Scientist: The target is a zinc ribbon domain-containing protein from Bacteroidota: MAEIPENNCPKCNKPTLSPYAKQCRYCGYSWHHLCVAQFKLNHVLQITVRKFFLIGQIIEGEIKEGQRIDLRMLGLNKKPKIEAIEFALYRQDKKAWEEIALGTDILTEDEKQYLKKIDLPKIIEIIS

The starting antibody Fv, with heavy (HC) and light (LC) chains each numbered sequentially, is: VH: EVQLVESGGGLVQPGGSLRLSCAASGFTFSSYGMHWVRQATGKGLEWVSGINVLGQTEYPDSVKGRFTISRENAKNSLYLQMNSLRAGDTAVYYCARDHQEYLAFNGGMDVWGQGTTVTVSS VL: DIQMTQSPSTLSASVGDRVTITCRASQSVNNFFAWYQQKPGKAPKLLIYKASNLYSGVPSRFSGSGSGTEFTLTISSLQPDDFATYYCKQYYYDDTFGQGTKVEIK

Folding the sequences together gives this model.
């Protein structure tokens, strides 16, 4: 089921014109500072006894457990907490590289299936 | 019970081909990377191939171009197609599950089958 | 290609001994490193993964240490069940096993 992403001013709760807005046109409050990192999402993966992982690379900023993943730019009105930070090791042609795996717990099965079907990679924001 | 059972081994002439199968049960097969590892009589372990949860494959130089790993997730099955076989390919071939400590390939091989024997003899 | 060298190749020991096996990688593998035990006619068993993590069900007398290029498997008090061949493996670049260390009864 498709949801319309919500992006209201965190101070006055009035709506913005897009999921990308970082300033309220009504009260002037700006929340650019809440974005602490940009994350290039390359893959999603469910690991049976662990968590649902959003896997990719930090483009800008720093990421810590307890911060939230802003999925609104992907069409989901959710900001799951980062419950775990792990690594995925990929190897090709005798070269190894690591990607960051962000573990989450609150996504429904429908939301997980939605994320598995979207066209990746996409850049998303991590917020405090 | 987590279990891996290999089959398809046998006697084959040099230059011949053979296809090994590995039947998995007791776990969600599609969530794990899988490997083939071989061991010649009286010798050490040699990694032969791997396939991750995304279907990406890897091979050492000794078998690259001759061996092809594949999986059928719907059938809980792993395969190794071996072509252009040589005497040096004679070994017991094990199917092994990747331990999911690191996503994609890597956490060690925590579940192994009992092996199937391949003999390449002229 | 990465080379994995175990020492010693063969080790004679008595029940109760502290046993140490080392493995050297020709280049850094970070902590992407495992130890396996194998008895004749049997498939290998995973003992240690990620250099120092004890796999579930493995007795606590086994421990692993090291990072980068030098790794050690220690058996604090050797038991009769521990006479076997031990293999190290790096899994950073590919999966490369060491040549094995046979632990024999003295």
């Amino acid at each position: 089921m498709a949801e319309i992403p919500e992006n209201n001013c965190p101070k006055c709760n009035k709506p913005t014109l897009s999921p990308y807005a970082k300033q309220c046109r009504y009260c002037g409050y700006s929340w650019h500072h809440l974005c602490v990192a940009q994350f290039k999402l390359n893959h999603v993966l469910q690991i049976t006894v662990r968590k649902f992982f959003l896997i990719g690379q930090i483009i800008e900023g720093e990421i810590k457990e307890g911060q939230r993943i802003d999925l609104r730019m992907l069409g989901l009105n959710k900001k799951p907490k980062i419950e775990a930070i792990e690594f995925a090791l990929y190897r090709q042609d005798k070269k190894a590289w690591e990607e960051i795996a962000l573990g989450t717990d609150i996504l429904t099965e429908d939301e997980k299936q939605y994320l598995k079907k979207i066209d990746l990679p996409k850049i998303i924001e991590i917020i405090s | 019970e987590v279990q891996l059972v290999e089959s398809g081994g046998g006697l084959v002439q040099p230059g011949g081909s053979l296809r090994l199968s590995c039947a998995a049960s007791g776990f969600t097969f599609s969530s794990y990377g899988m490997h083939w590892v071989r061991q010649a009589t009286g010798k050490g372990l040699e990694w032969v191939s791997g396939i991750n949860v995304l279907g990406q494959t890897e091979y050492p130089d000794s078998v690259k171009g001759r061996f092809t790993i594949s999986r059928e997730n719907a059938k809980n099955s792993l395969y190794l197609q071996m072509n252009s076989l040589r005497a040096g390919d004679t070994a017991v071939y094990y199917c092994a599950r990747d331990h999911q400590e690191y996503l994609a390939f890597n956490g060690g091989m925590d579940v192994w089958g009992q092996g199937t024997t391949v003999t390449v003899s002229s | 290609d990465i080379q994995m060298t175990q020492s010693p190749s063969t080790l004679s020991a008595s029940v109760g001994d502290r046993v140490t096996i080392t493995c050297r990688a020709s280049q850094s593998v970070n902590n992407f490193f495992a130890w396996y035990q194998q008895k004749p006619g049997k498939a290998p068993k995973l003992l240690i993964y990620k250099a120092s993590n004890l796999y579930s069900g493995v007795p606590s007398r086994f421990s692993g240490s090291g990072s980068g290029t030098e790794f050690t498997l220690t058996i604090s008090s050797l038991q009769p069940d521990d006479f076997a061949t031990y293999y190290c493996k790096q899994y950073y670049y590919d999966d490369t096993f060491g040549q094995g260390t046979k632990v024999e009864i003295k």

Colleague: Every structure and binding outcome here is computed rather than measured.

Scientist: What's the binding outcome of HC E58→G, in CDR-H2?

Colleague: A large predicted reduction. E58 packs against target R91 and forms a salt bridge with it. Glycine has neither the charge nor the side chain for that, and the variant cannot be placed on the target with confidence. The charge pair probably helps anchor the antibody, and the starting design remains the incumbent.

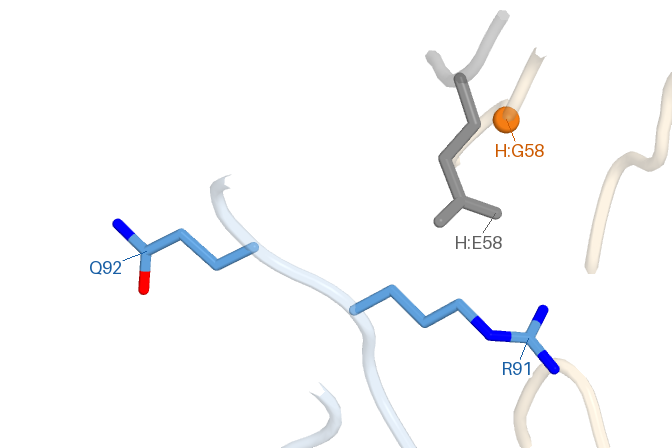
HC E58→G with target R91 and Q92, the old side chain in gray, the new in orange and target residues in blue. Here and below, any dashes link polar atoms that lie close in one sampled model; the text counts only contacts that most of the models share.

Scientist: Does HC A104→S, in CDR-H3, disrupt association with the target?

Colleague: No, predicted association is essentially unaffected. Alanine rests against target Y90, whereas serine only grazes target L89, and HC Y102 comes away from target F87. Neither lost contact seems to matter much, but the added hydroxyl brings no evident benefit, so A104 stays.

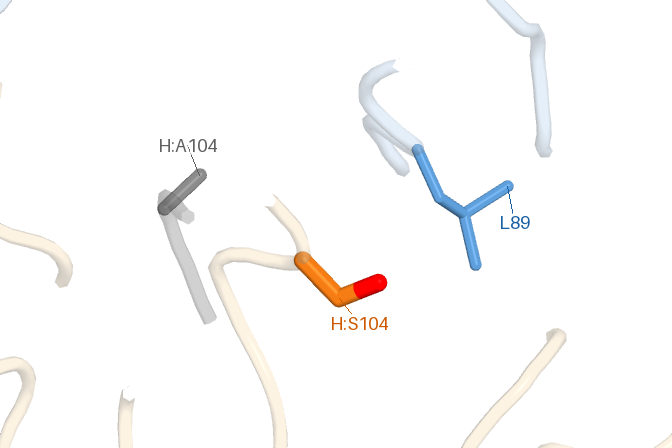
HC A104→S with target L89, the old binder laid onto the new pose.

Scientist: Does the LC Y92→H variant, altered in CDR-L3, lose affinity?

Colleague: Yes, predicted affinity falls sharply. The tyrosine lies against target L89 and A96, both nonpolar strand residues, and with histidine the model finds no reliable binding arrangement. A smaller, more polar ring presumably covers that patch poorly. The incumbent keeps Y92.

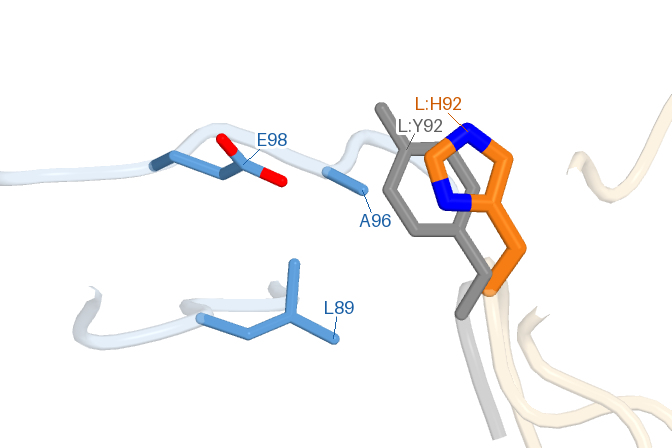
LC Y92→H with target L89, A96 and E98.

Scientist: Is HC Q56→K, in CDR-H2, tolerated without loss of affinity?

Colleague: No, affinity is predicted to drop. Glutamine only brushes target Y90, yet lysine leaves the placement of the antibody uncertain. So light a contact does not explain the loss. An added positive charge may be unwelcome near target R91, but that is conjecture. Q56 stays.

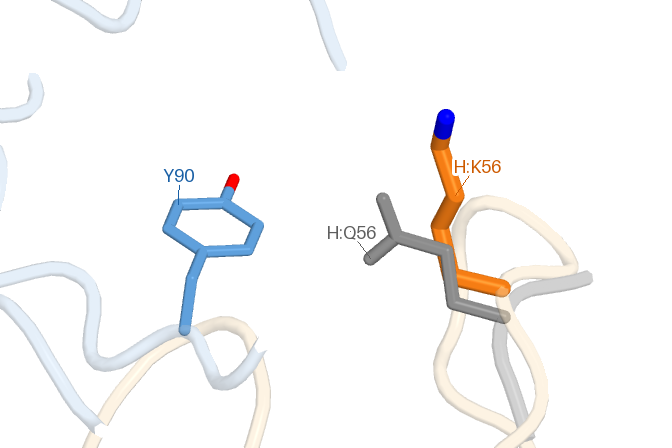
HC Q56→K with target Y90.

Scientist: Predict the direction in which HC E58→Q shifts affinity.

Colleague: Downward; affinity likely drops. Glutamine is about the size of glutamate but neutral, so it cannot keep the salt bridge to target R91, and again no dependable complex emerges. The predicted loss is milder than with glycine, which suggests that bulk helps somewhat but cannot substitute for charge. E58 stays.

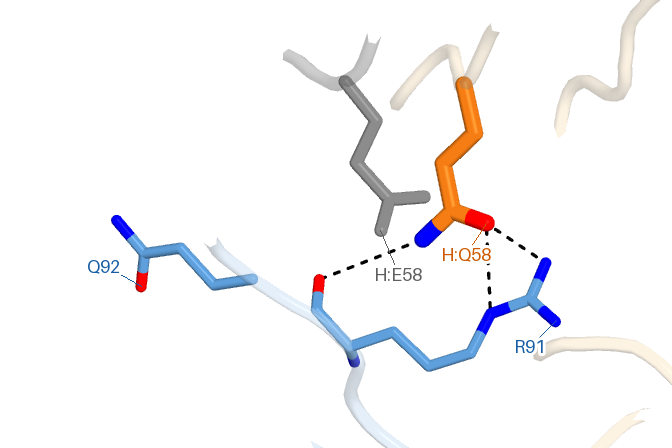
HC E58→Q with target R91 and Q92.

Scientist: Tell me whether HC S31→E, in CDR-H1, leaves binding better or worse than the incumbent's.

Colleague: Better, by prediction. Serine only skims target Q46, I47 and T48, where a strand runs into a loop. Glutamate packs against I47 and T48 and hydrogen-bonds to both the backbone and side chain of T48. Its longer reach and its carboxylate, a good hydrogen-bond acceptor, probably account for the gain, which comes even though HC Y102 leaves target F87. This variant becomes the incumbent.

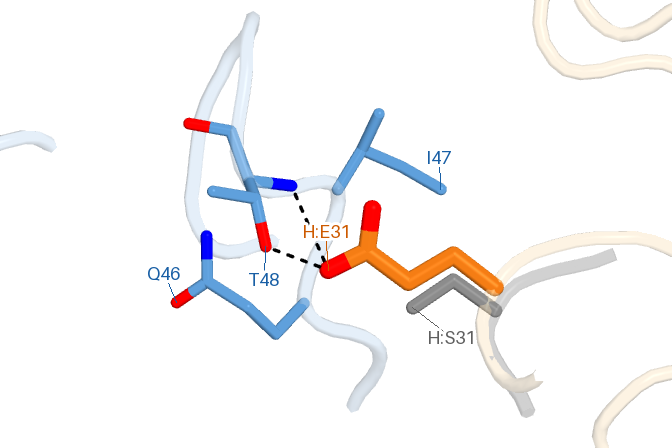
HC S31→E with target Q46, I47 and T48.

Scientist: What's the outcome of LC Y93→W, in CDR-L3?

Colleague: No meaningful shift in predicted binding. Tyrosine makes glancing contact with target R91 and K94. Tryptophan extends that to target K95 and A96 without settling against any of them, while HC Y102 returns to target F87. A larger ring seems to add little when it remains so loosely engaged, and this replacement is not carried forward.

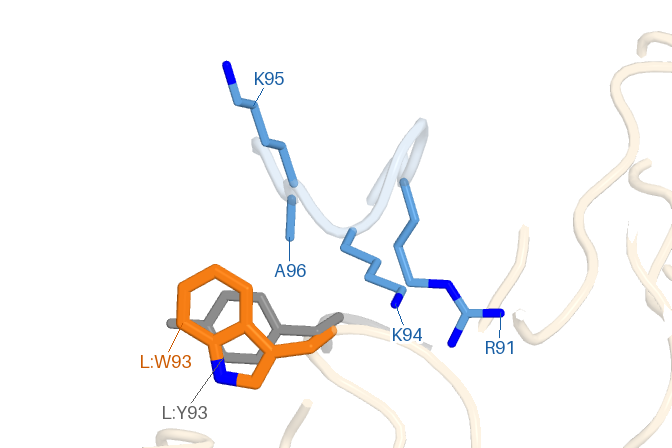
LC Y93→W with target R91, K94, K95 and A96.

Scientist: Does HC V53→Y, in CDR-H2, disrupt association?

Colleague: No, the prediction is that it promotes association. Valine packs against target L45. Tyrosine keeps that contact and also reaches target Y90, packing against it and forming a hydrogen bond. Elsewhere, HC T28 gains a hydrogen bond to target T48. A long aromatic side chain with a polar tip plausibly suits this site because it can span both strand residues. Y53 joins E31 in the incumbent.

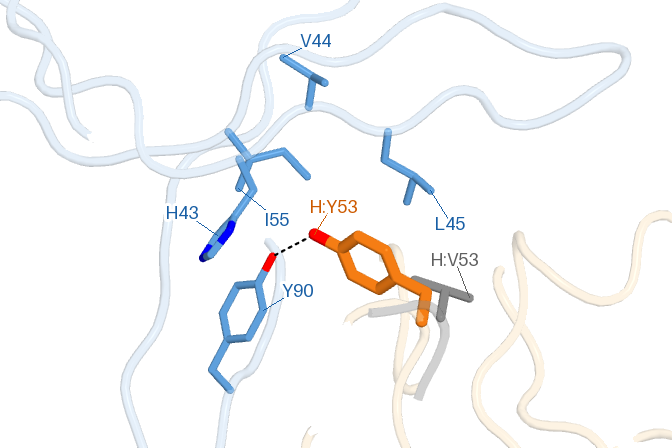
HC V53→Y with target H43, V44, L45, I55 and Y90.

Scientist: Does the HC L103→I variant, altered in CDR-H3, lose affinity?

Colleague: No, predicted affinity is preserved. In the incumbent, L103 makes only faint contact with target F87. Isoleucine packs against target I47, F53 and A88 and forms a backbone hydrogen bond with target L89, much as leucine does in the starting design. HC Y102 also regains target F87, while HC T28 loses its bond to target T48. The richer contacts bring no net gain, for reasons that are unclear, so the incumbent stands.

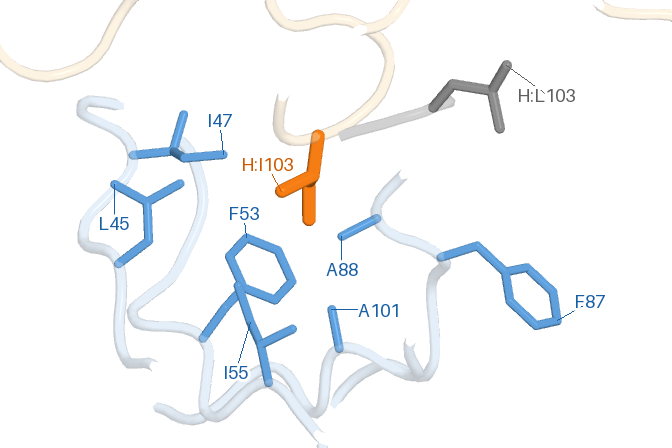
HC L103→I with target L45, I47, F53, I55, F87, A88 and A101, the old binder laid onto the new pose.

Scientist: Is HC L103→S + LC F32→Y + LC Y91→L tolerated without loss of affinity?

Colleague: Yes, and predicted affinity even improves. HC S103 gives up leucine's faint touch on target F87 and has no stable partner. In CDR-L1, LC Y32 keeps the phenylalanine's packing on target L89 and E98 and adds a hydrogen bond to E98. In CDR-L3, LC L91 retains the hydrogen bond to target R91, which runs through the backbone and so need not depend on a tyrosine. HC T28 loses its bond to target T48.

The new hydroxyl beside an acidic residue is a plausible source of the gain, but the replacements arrive together, so none can be credited alone. All three enter the incumbent.

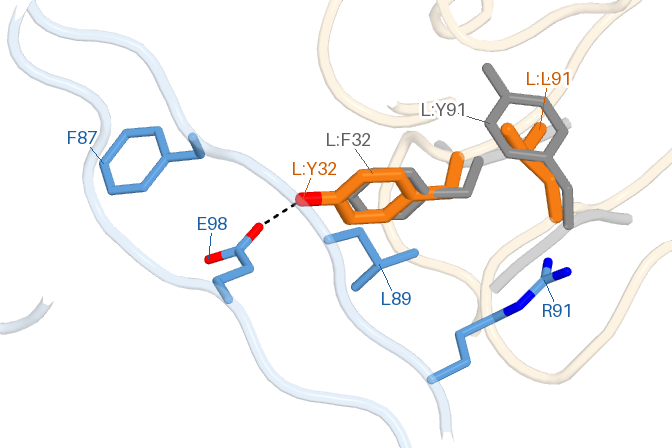
LC F32→Y + LC Y91→L with target F87, L89, R91 and E98.

Scientist: Predict the direction in which HC Y32→K, in CDR-H1, shifts affinity.

Colleague: Downward; affinity likely drops. This tyrosine just brushes target V49, and lysine makes no lasting contact, although HC T28 recovers its hydrogen bond to target T48. The contacts say little about why. The ring may support the shape of CDR-H1, or a charge may sit poorly near a nonpolar valine. HC Y32 stays.

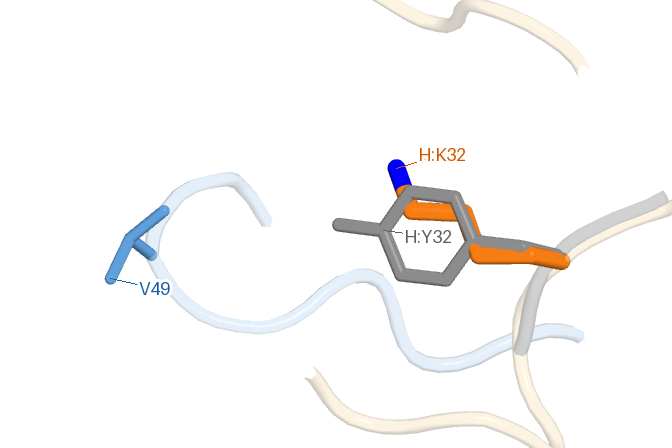
HC Y32→K with target V49.

Scientist: Tell me whether HC E58→G, applied to the present incumbent, leaves binding better or worse.

Colleague: Worse, in the prediction, though less severely than in the first step. The packing and salt bridge with target R91 disappear, and glycine makes no steady contact of its own. HC Y53, which in this incumbent packs only on target L45, now reaches target Y90, as does HC L54. LC D94 also gains a salt bridge to target K94. These contacts and the earlier improvements may cushion the loss, but E58 is still preferred and stays.

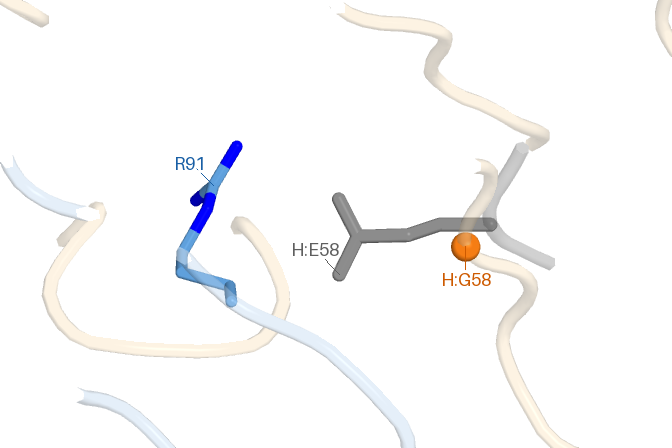
HC E58→G with target R91.

Scientist: What's the binding outcome of HC Y53→T + LC Y92→R + LC D95→I?

Colleague: A large reduction is predicted. HC T53 loses the tyrosine's packing on target L45. LC R92 no longer covers target L89 and only grazes target A96. LC I95, in CDR-L3, lies against target R91 but cannot form the salt bridge that aspartate does. The LC D1 salt bridge to target K94 and the LC D94 backbone bond to target R91 also go, while LC L91 picks up packing on target L89.

Nonpolar packing and charge pairing suffer together, so the blame cannot be divided, although the earlier histidine result also argues for tyrosine at LC 92. The incumbent is unchanged.

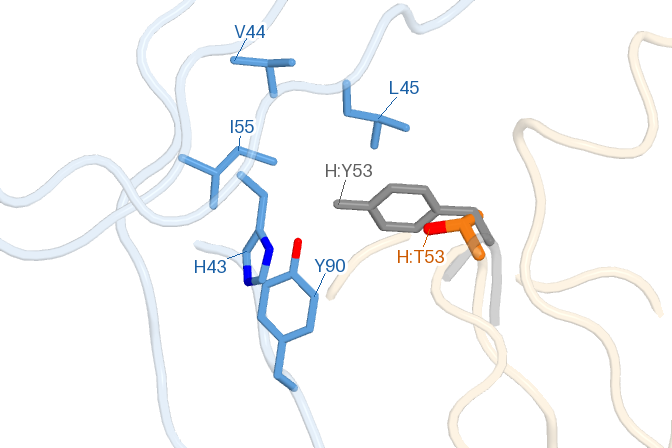
HC Y53→T with target H43, V44, L45, I55 and Y90.

Scientist: Does HC Y53→M disrupt association?

Colleague: Yes, modelled association weakens. Methionine packs on target L45 just as the incumbent's tyrosine does, so the contacts alone don't explain the difference. Since tyrosine also outperforms valine, its rigid ring or its ability to reach target Y90 in some models may matter. Y53 stays.

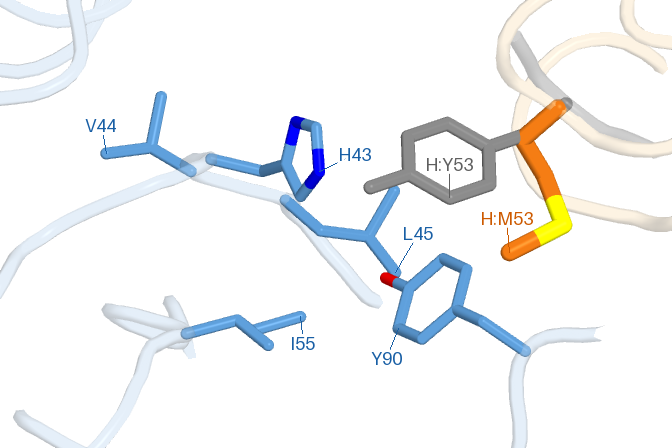
HC Y53→M with target H43, V44, L45, I55 and Y90.

Scientist: Which design is best overall?

Colleague: The one carrying HC S31→E + HC V53→Y + HC L103→S + LC F32→Y + LC Y91→L. It is predicted to bind far better than the starting design, with a confidently modelled interface. Its sequence is: VH: EVQLVESGGGLVQPGGSLRLSCAASGFTFSEYGMHWVRQATGKGLEWVSGINYLGQTEYPDSVKGRFTISRENAKNSLYLQMNSLRAGDTAVYYCARDHQEYSAFNGGMDVWGQGTTVTVSS VL: DIQMTQSPSTLSASVGDRVTITCRASQSVNNYFAWYQQKPGKAPKLLIYKASNLYSGVPSRFSGSGSGTEFTLTISSLQPDDFATYYCKQLYYDDTFGQGTKVEIK

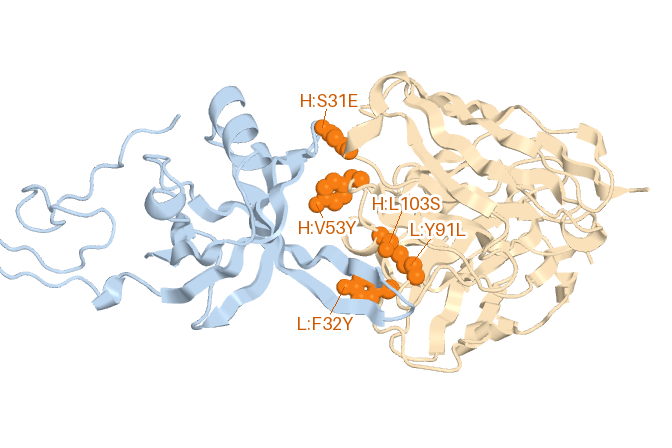
The whole final complex, with the target in pale blue, the binder in pale orange and side chains that differ from the start as orange spheres.

Scientist: What does this target want from a binder?

Colleague: The predictions favor acidic side chains around its basic residues. Target R91 pairs with HC E58 and LC D95 and hydrogen-bonds to the backbone of LC L91 and D94, while target K94 pairs with LC D1 and HC D61. Of these binder residues, E58 has the clearest support. At target T48, the predictions favor a long hydrogen-bond acceptor such as HC E31.

On the strands they favor aromatic rings: HC Y53 on target L45, LC Y92 on target L89 and A96, and LC Y32 on target L89 and E98, though that last replacement is only assessed alongside others. HC F105, never varied, covers the patch around target I47, F87 and A88 in the final model.

They disfavor removing the charge at HC 58, giving up tyrosine at HC 53 or LC 92, and placing lysine at HC 32 or 56. HC 103, HC 104 and LC 93 accept the replacements tried, but extra contact at HC 103 or LC 93 does not by itself raise predicted affinity.